Minibinder mutations against an alpha-SNAP-like protein

The binder covered a helical surface near the C-terminal end of the alpha-soluble NSF attachment protein-like target from Pancrustacea, where aliphatic side chains and a tyrosine lay among charged residues. All structures were computed, and whether a mutation strengthened or weakened binding was a prediction that no experiment checked.

Target sequence: MADNEQKARQLVAEAEKKISSSSKGFFSQFTGGNKTDEAIDLYVRAGNLFKLGKKWNDGGNAFLQAGTLHLKNNNKHDAGLCFVDAANCYKKSNPAEAIKAIERAVEIHTDMGRFIMVAKHHENIAEIYEKELEDQEKAIDHYQHAADCYAGEENKSSANKCLIKIANYSALTDHLDKAIKLYEQLGEISPFT

Starting binder, 90 residues: MEEDDEDIEEEILKSMVKVILILIYREIGKAIMDKEERKEAKRKFKEFMEEGKIKEAAEFLEEVFKKYGLKDPKLKKLLKILKKFAEMME

This is the structural model for those sequences.
Amino acid sequence: MADNEQKARQLVAEAEKKISSSSKGFFSQFTGGNKTDEAIDLYVRAGNLFKLGKKWNDGGNAFLQAGTLHLKNNNKHDAGLCFVDAANCYKKSNPAEAIKAIERAVEIHTDMGRFIMVAKHHENIAEIYEKELEDQEKAIDHYQHAADCYAGEENKSSANKCLIKIANYSALTDHLDKAIKLYEQLGEISPFT
Amino acid sequence: MEEDDEDIEEEILKSMVKVILILIYREIGKAIMDKEERKEAKRKFKEFMEEGKIKEAAEFLEEVFKKYGLKDPKLKKLLKILKKFAEMME
Repeated sequence: MADNEQKARQLVAEAEKKISSSSKGFFSQFTGGNKTDEAIDLYVRAGNLFKLGKKWNDGGNAFLQAGTLHLKNNNKHDAGLCFVDAANCYKKSNPAEAIKAIERAVEIHTDMGRFIMVAKHHENIAEIYEKELEDQEKAIDHYQHAADCYAGEENKSSANKCLIKIANYSALTDHLDKAIKLYEQLGEISPFT
Repeated sequence: MEEDDEDIEEEILKSMVKVILILIYREIGKAIMDKEERKEAKRKFKEFMEEGKIKEAAEFLEEVFKKYGLKDPKLKKLLKILKKFAEMME
């Protein structure tokens, strides 16, 4: 536990040293990407060690740094995945920061047209509101965004799972007419037989 | 892996049915004026839910609905929806 945290902090310091040294001189432009890749690896390893040591905020920060460096390398997809890893760390200690990190991934994957991934991100945000913040109305909003994305990609199964969540939380928040409409819509899906 | 997918779908359907049962129970509770009858209904409903007896819970709620002469159109819709989903779980 303490060894994991100390090792992780050493990796972070090494990554920051590599980034600082790689930004100097003209030729660093041609070789700086190699040092950036090394720094990314160090930050990811540090993030994983912080998770093992239950240093959730430090783990989140390490994955955020890795994601930012991936953006510099024009690795947009990997940057989005790192922001999700950061969110998973923050979820244990700071749900608001977790949502902010996922929203960065939403932005990236929306720009890339990766709408199945965007749907999954909205599901993740909805789950954080549901389980960590106990905000059913905001959870509904994000499940709706996810359902819309899944439906637009013709993923009816995943869209229906989101609609079930919306119906259940609408019922629990005294939006009974909305809940009943959704339950009736879901009951019209004969494929369950 | 396929059984994991089936379990996930079954768990989601069970969760939805449980929410519908609770919703019907809350609406029925609003219609029951006698305090002792509400307490008895609460005990029976809670027992069925804790034991996972979903079909029995649904039948109990329908019996209460009929016994007290309830006419609430929302309760009628919810009971109809509940019966449909309970059949899907079998």

The binder initially met the target through two helices. Its first helix laid Ile12, Met16, Val19, Ile20 and Leu23 along the target from Lys161 to Leu176 and against Tyr183. Its fourth used Lys74, Lys77, Leu78, Ile81, Lys84 and Phe85 to cover the target from Ile180 to Gly187. Each mutant was made from the running best, initially this design, and compared with it.

Mutant 1. Leu78 to Tyr with Lys84 to Tyr lowered predicted affinity. In the binder's fourth helix, Leu78 had rested against target Ile180, while Lys84 had touched target Gly187 and hydrogen-bonded to its backbone. The mutant could not be placed reliably on the target. A bulky ring may have crowded either site, but the two effects could not be separated, and neither mutation was kept.

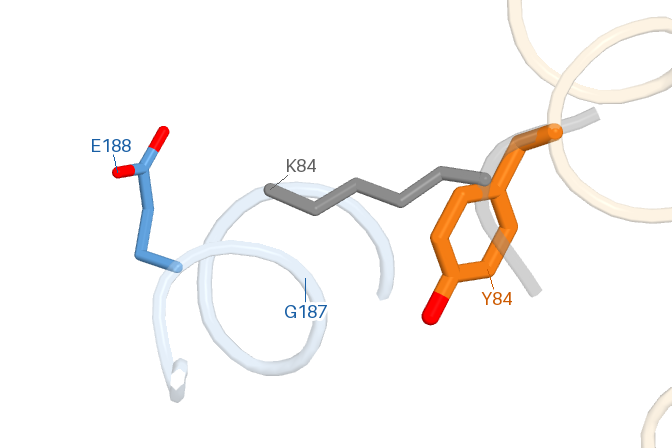
Lys84 to Tyr, overlaid on the earlier pose near target Gly187 and Glu188, with the old side chain gray, the new one orange and target residues blue. Here and below, any dashes link polar atoms that lie close in one sampled model; a bond that most other predictions lack is treated as absent in the text.

Mutant 2. Lys77 to Arg was predicted to be beneficial. The lysine, in the fourth helix, had lain against target Ile180. Arginine preserved that contact and added a salt bridge to target Glu184, probably because its longer reach and broad charged tip let it serve both neighbors. This became the running best.

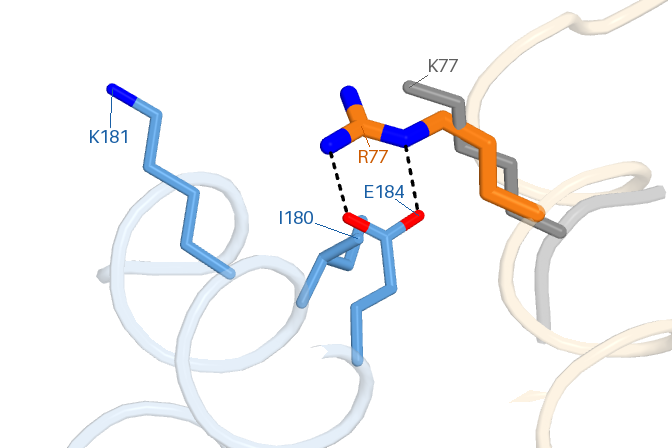
Lys77 to Arg beside target Ile180, Lys181 and Glu184.

Mutant 3. With Ile81 to His, predicted affinity was much lower. Ile81 had sat in the middle of the fourth helix's binding face, against target Tyr183 and Glu184, and no dependable complex emerged without it. A flat, polar imidazole was probably a poor substitute for a branched hydrocarbon in so central a place. Isoleucine stayed.

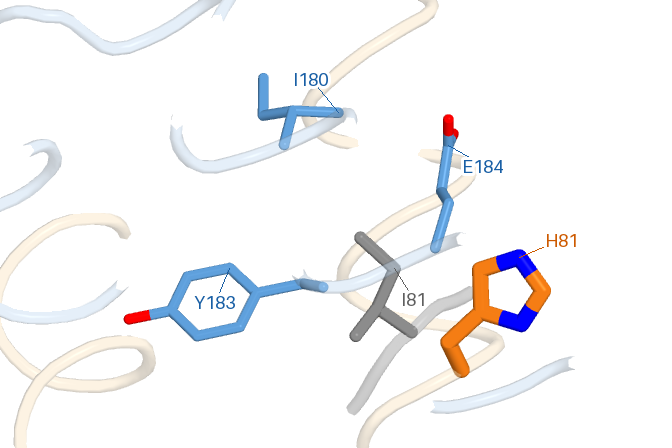
Ile81 to His, overlaid on the earlier pose near target Ile180, Tyr183 and Glu184.

Mutant 4. Ile8 to Glu together with Glu27 to Gln raised predicted affinity. At one end of the first helix, Ile8 had only grazed target Lys161, whereas glutamate formed a salt bridge with it. At the other end, position 27 brushed target Leu176 both before and after. The binder's Ile12, Phe85 and Met88 also gained contacts with target Phe192, Pro191 and Ser190, respectively. The charge pair was a plausible explanation, although neither mutation was tried alone. Both were carried forward.

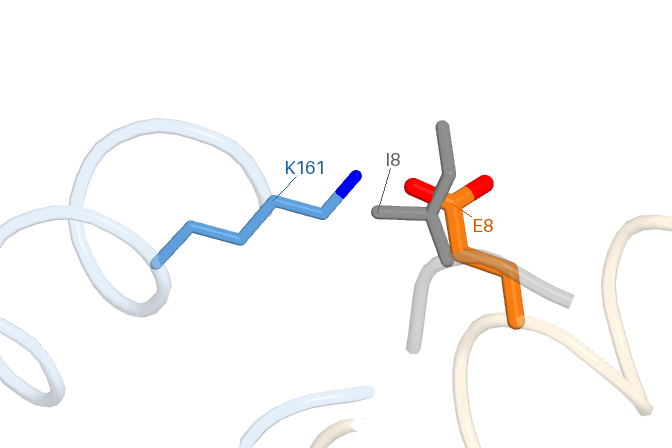
Ile8 to Glu beside target Lys161.

Mutant 5. Val19 to Glu with Arg77 to Asp was predicted to be strongly deleterious. Val19, midway along the first helix, had fitted against target Asn168, and Arg77 had engaged target Ile180 and Glu184. The mutant had no trustworthy bound arrangement. Aspartate would be expected to repel Glu184, and glutamate may have buried a charge where valine had been, so either could have been responsible. Both were discarded.

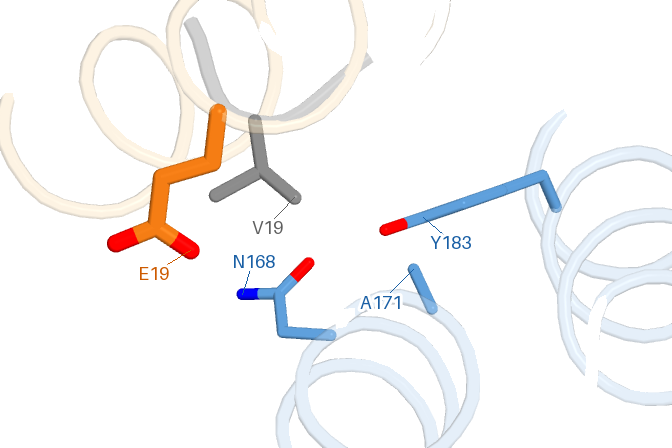
Val19 to Glu, overlaid on the earlier pose near target Asn168, Ala171 and Tyr183.

Mutant 6. Phe85 to His with Met88 to Tyr left predicted affinity about the same. Near the end of the fourth helix, His85 retained the phenylalanine's contacts with target Gly187 and Pro191 but lost Leu186. Met88 had met target Gly187 and Ser190, while Tyr88 only skimmed Ser190. Small gains along the first helix, including a hydrogen bond from Glu9 to target Ser157, may have offset these losses. The running best was unchanged.

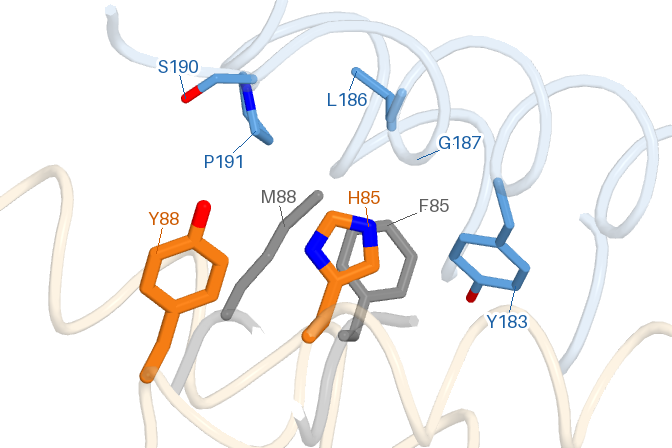
Phe85 to His and Met88 to Tyr near target Tyr183, Leu186, Gly187, Ser190 and Pro191.

Mutant 7. Lys84 to Val gave a higher predicted affinity. The fourth helix gave up the lysine's hydrogen bond to the backbone of target Gly187, and valine settled against target Ile189 instead. The binder's Lys80 also reached Ile189 and hydrogen-bonded to target Thr193, and its Ile81 gained target Ile180, while some contacts with target Pro191 and Phe192 disappeared. A compact nonpolar group apparently suited the target's terminal loop better than a long charged one. Val84 joined the running best.

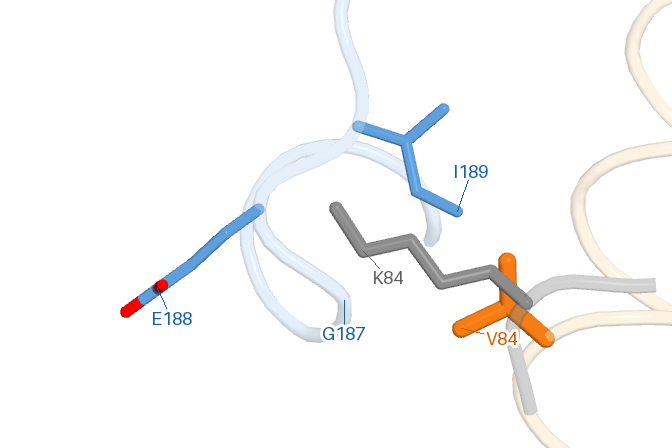
Lys84 to Val near target Gly187, Glu188 and Ile189.

Mutant 8. For Glu10 to Arg with Val19 to Gly, predicted affinity fell sharply. Position 10 in the first helix had no lasting contact with the target in either form. Val19 had by now lain against target Asn168 and Leu172, whereas glycine hardly reached Asn168 and Tyr183. The binder's Lys80 also lost its hold on target Ile189 and Thr193. Glycine was the likelier cause, since it removes packing surface and tends to destabilize helices, but it was not tested alone. Neither mutation was retained.

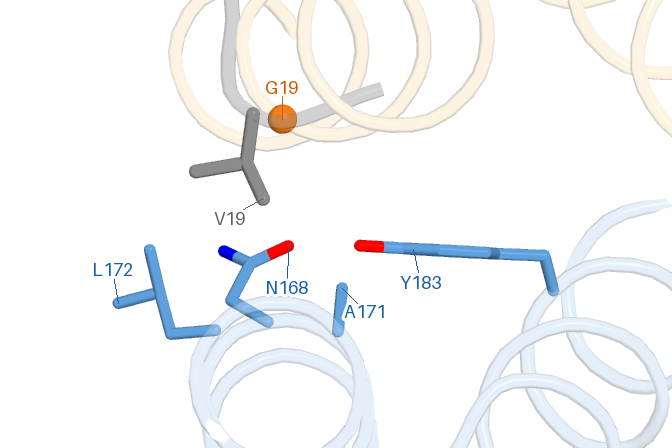
Val19 to Gly near target Asn168, Ala171, Leu172 and Tyr183.

Mutant 9. Lys80 to Glu was predicted to be deleterious. From the fourth helix, the lysine had lain along target Ile189 and Thr193, hydrogen-bonding to the backbone of Ser190 and Thr193. Glutamate kept only a faint contact with Thr193, and the binder's Arg77 and Ile81 slipped off target Ile180. A carboxylate cannot donate hydrogen bonds to backbone carbonyls as lysine can, which probably loosened the hold on the target's tail. Lys80 remained.

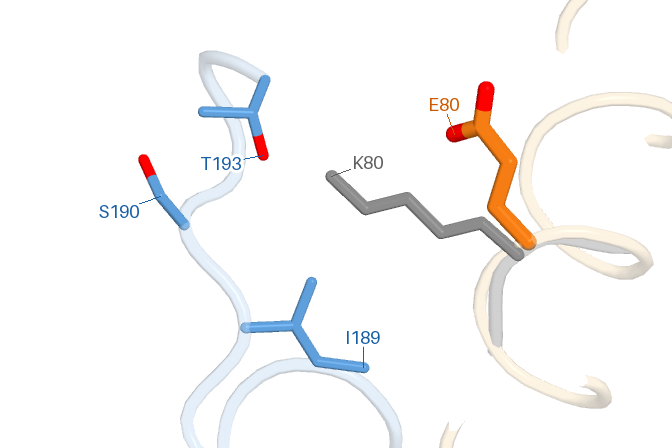
Lys80 to Glu near target Ile189, Ser190 and Thr193.

Mutant 10. Glu9 to Lys was predicted to be neutral. Early in the first helix, the glutamate had hydrogen-bonded to target Ser157 and touched Lys161, while lysine lay against target Phe192 instead. This edge position seemed able to trade one partner for another and accept either charge. The mutation was not adopted.

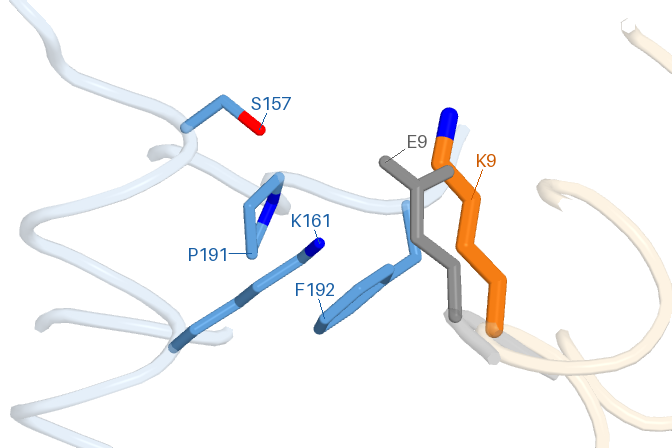
Glu9 to Lys near target Ser157, Lys161, Pro191 and Phe192.

Mutant 11. Val19 to Ser with Leu23 to Arg made predicted affinity far lower. These neighbors on the first helix had covered target Asn168 and Leu172, and Ala171 and Leu176, respectively. No convincing complex was obtained with the replacements. A small polar group and a large charged one probably matched this mostly nonpolar patch badly, though their separate costs were unknown. The running best stood.

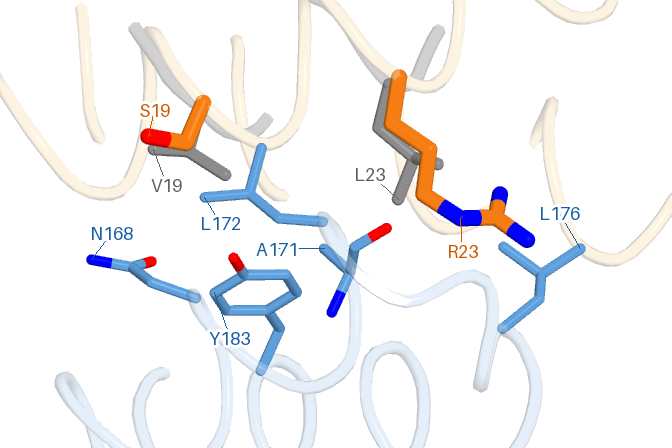
Val19 to Ser and Leu23 to Arg, overlaid on the earlier pose near target Asn168, Ala171, Leu172, Leu176 and Tyr183.

Mutant 12. Arg77 to Ala was predicted to be highly deleterious. Alanine scarcely reached target Ile180 or Glu184, so both the arginine's packing and its salt bridge were gone. The binder's Lys80 and Ile81 also lost contact with target Ile189. Together with mutant 2, this suggested that a long, positive side chain here helped seat the whole fourth helix. Arg77 was kept.

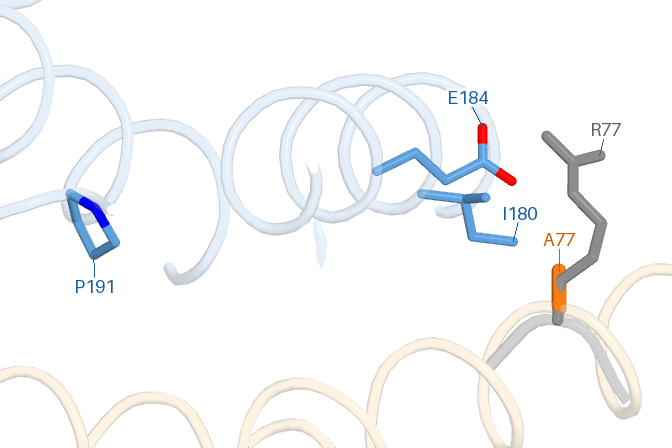
Arg77 to Ala near target Ile180, Glu184 and Pro191.

Mutant 13. After Ile12 to Asn with Leu23 to Ala, predicted affinity was higher. In the first helix, Ile12 had touched target Lys161 and Ile164, and asparagine kept only Ile164. Ala23 made just light contact with target Ala171 and Leu176, which leucine had covered. Meanwhile the binder's Glu8 gained packing against Lys161 and its Ser15 hydrogen-bonded to target Asn168, although its Lys74 and Phe85 lost target Leu176 and Leu186, respectively. Smaller side chains may have let the helix settle differently, but the contacts did not clearly explain the gain or assign it to either mutation. Both entered the running best.

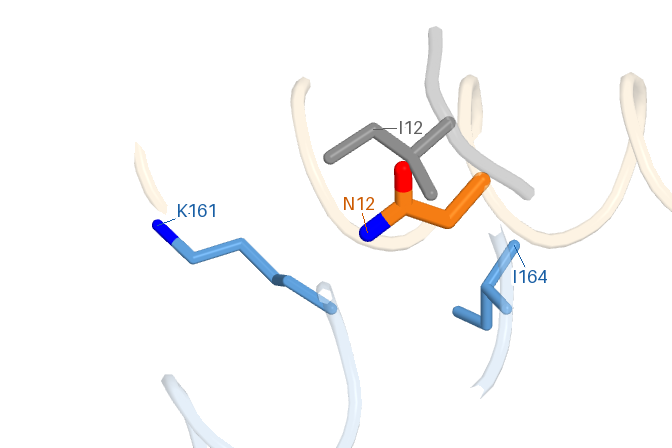
Ile12 to Asn beside target Lys161 and Ile164.

Mutant 14. Lys66 to Leu made no appreciable difference to predicted affinity. The position lay in the binder's third helix, where neither side chain engaged the target, so the added hydrophobic surface presumably had nothing to bind. It was not carried forward.

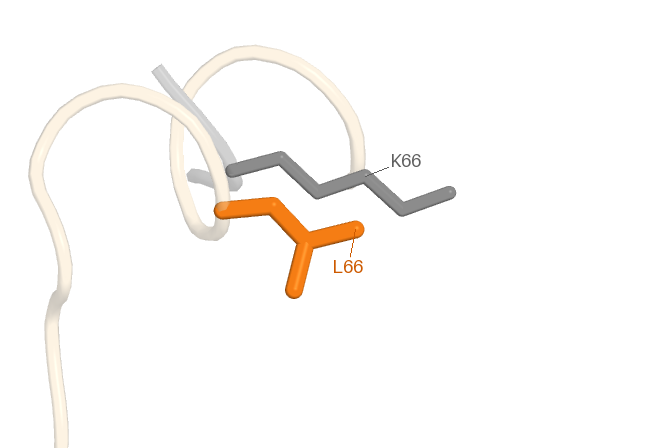
Lys66 to Leu, with no target residue close enough to be drawn.

Mutant 15. Phe85 to Tyr lowered predicted affinity greatly. The phenylalanine had rested on target Tyr183 and Gly187 from the fourth helix, and the mutant's position on the target was too uncertain to interpret. Only a hydroxyl had been added, and there were no reliable contacts to show why it would matter so much. Phe85 stayed.

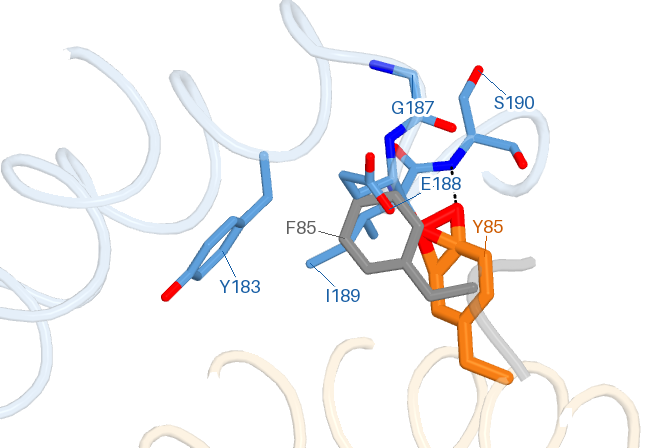
Phe85 to Tyr, shown near target Tyr183, Gly187, Glu188, Ile189 and Ser190.

Mutant 16. Glu10 to Arg combined with Phe85 to Tyr was predicted to be neutral. This time Tyr85 kept the contacts with target Tyr183 and Gly187, added Ile189, and hydrogen-bonded to the backbone of Tyr183. Position 10 again had no persistent target partner, so the contacts did not explain the difference from mutant 15. Tyrosine evidently could fit in the model, which left its earlier penalty in doubt. Neither mutation was kept.

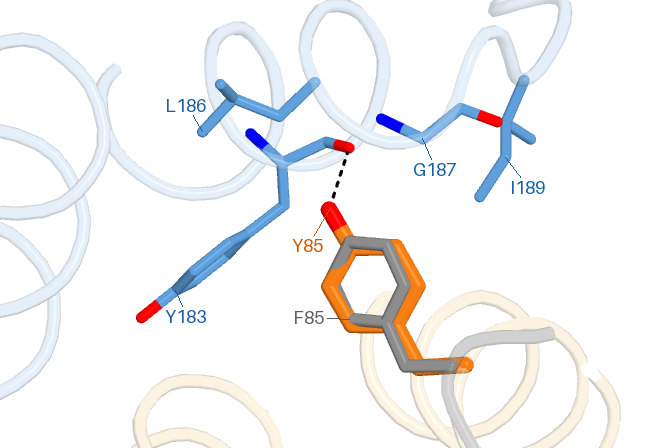
Phe85 to Tyr near target Tyr183, Leu186, Gly187 and Ile189.

Mutant 17. With Glu50 to Asp, predicted affinity was essentially unchanged. This residue in the binder's second helix made no sustained contact with the target in either form, and shortening it preserved its charge. Glu50 was retained.

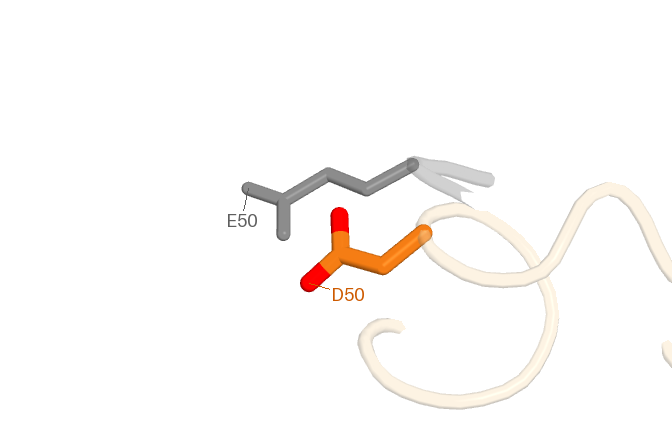
Glu50 to Asp, with no target residue near enough to be shown.

The best design overall was mutant 13, which carried Ile8 to Glu, Ile12 to Asn, Leu23 to Ala, Glu27 to Gln, Lys77 to Arg and Lys84 to Val. Its predicted affinity was far higher than that of the starting binder, and its interface was modelled with confidence.

Final binder: MEEDDEDEEEENLKSMVKVILIAIYRQIGKAIMDKEERKEAKRKFKEFMEEGKIKEAAEFLEEVFKKYGLKDPKLKRLLKILKVFAEMME

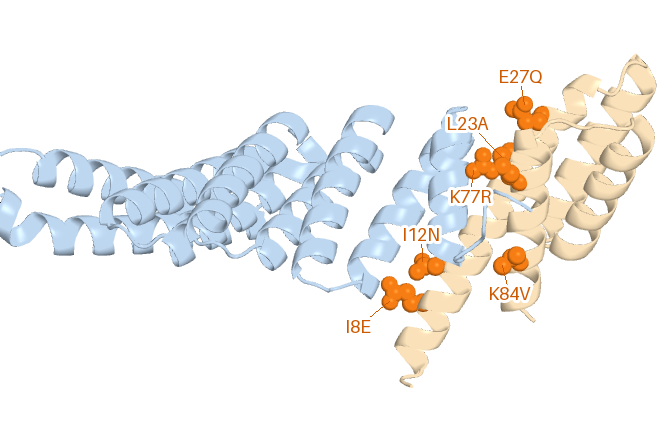
The final complex, with the target pale blue, the binder pale orange and side chains that differ from the start as orange spheres.

The predictions favored a nonpolar center on the binder. Met16, Ile20, Ile81 and Phe85 gathered around target Tyr183, Leu78 and Ile81 covered target Ile180, and Val19 met target Asn168 and Leu172. Of these, Met16 and Ile20 were never varied. A compact hydrophobic residue at binder position 84 suited target Ile189, while positions 12 and 23 did not need large hydrophobic side chains, at least when changed together.

Around that center, the predictions favored long, positive side chains on the fourth helix: Arg77 for target Ile180 and Glu184, and Lys80 for target Ile189 and the backbone of the tail. The final model also paired binder Lys74 with target Asp177 and binder Glu8 with target Lys161, and hydrogen-bonded binder Ser15 to target Asn168 and binder Arg26 to the backbone of target Leu172, though none of these was tested in isolation. The clearest things to avoid in the binder were truncating Arg77, reversing the charge at 80 and putting histidine at 81. Glycine, serine or glutamate at 19, arginine at 23, aspartate at 77 and tyrosine at 78 or 84 were also suspect, but appeared only in double mutants, and tyrosine at 85 offered no predicted advantage.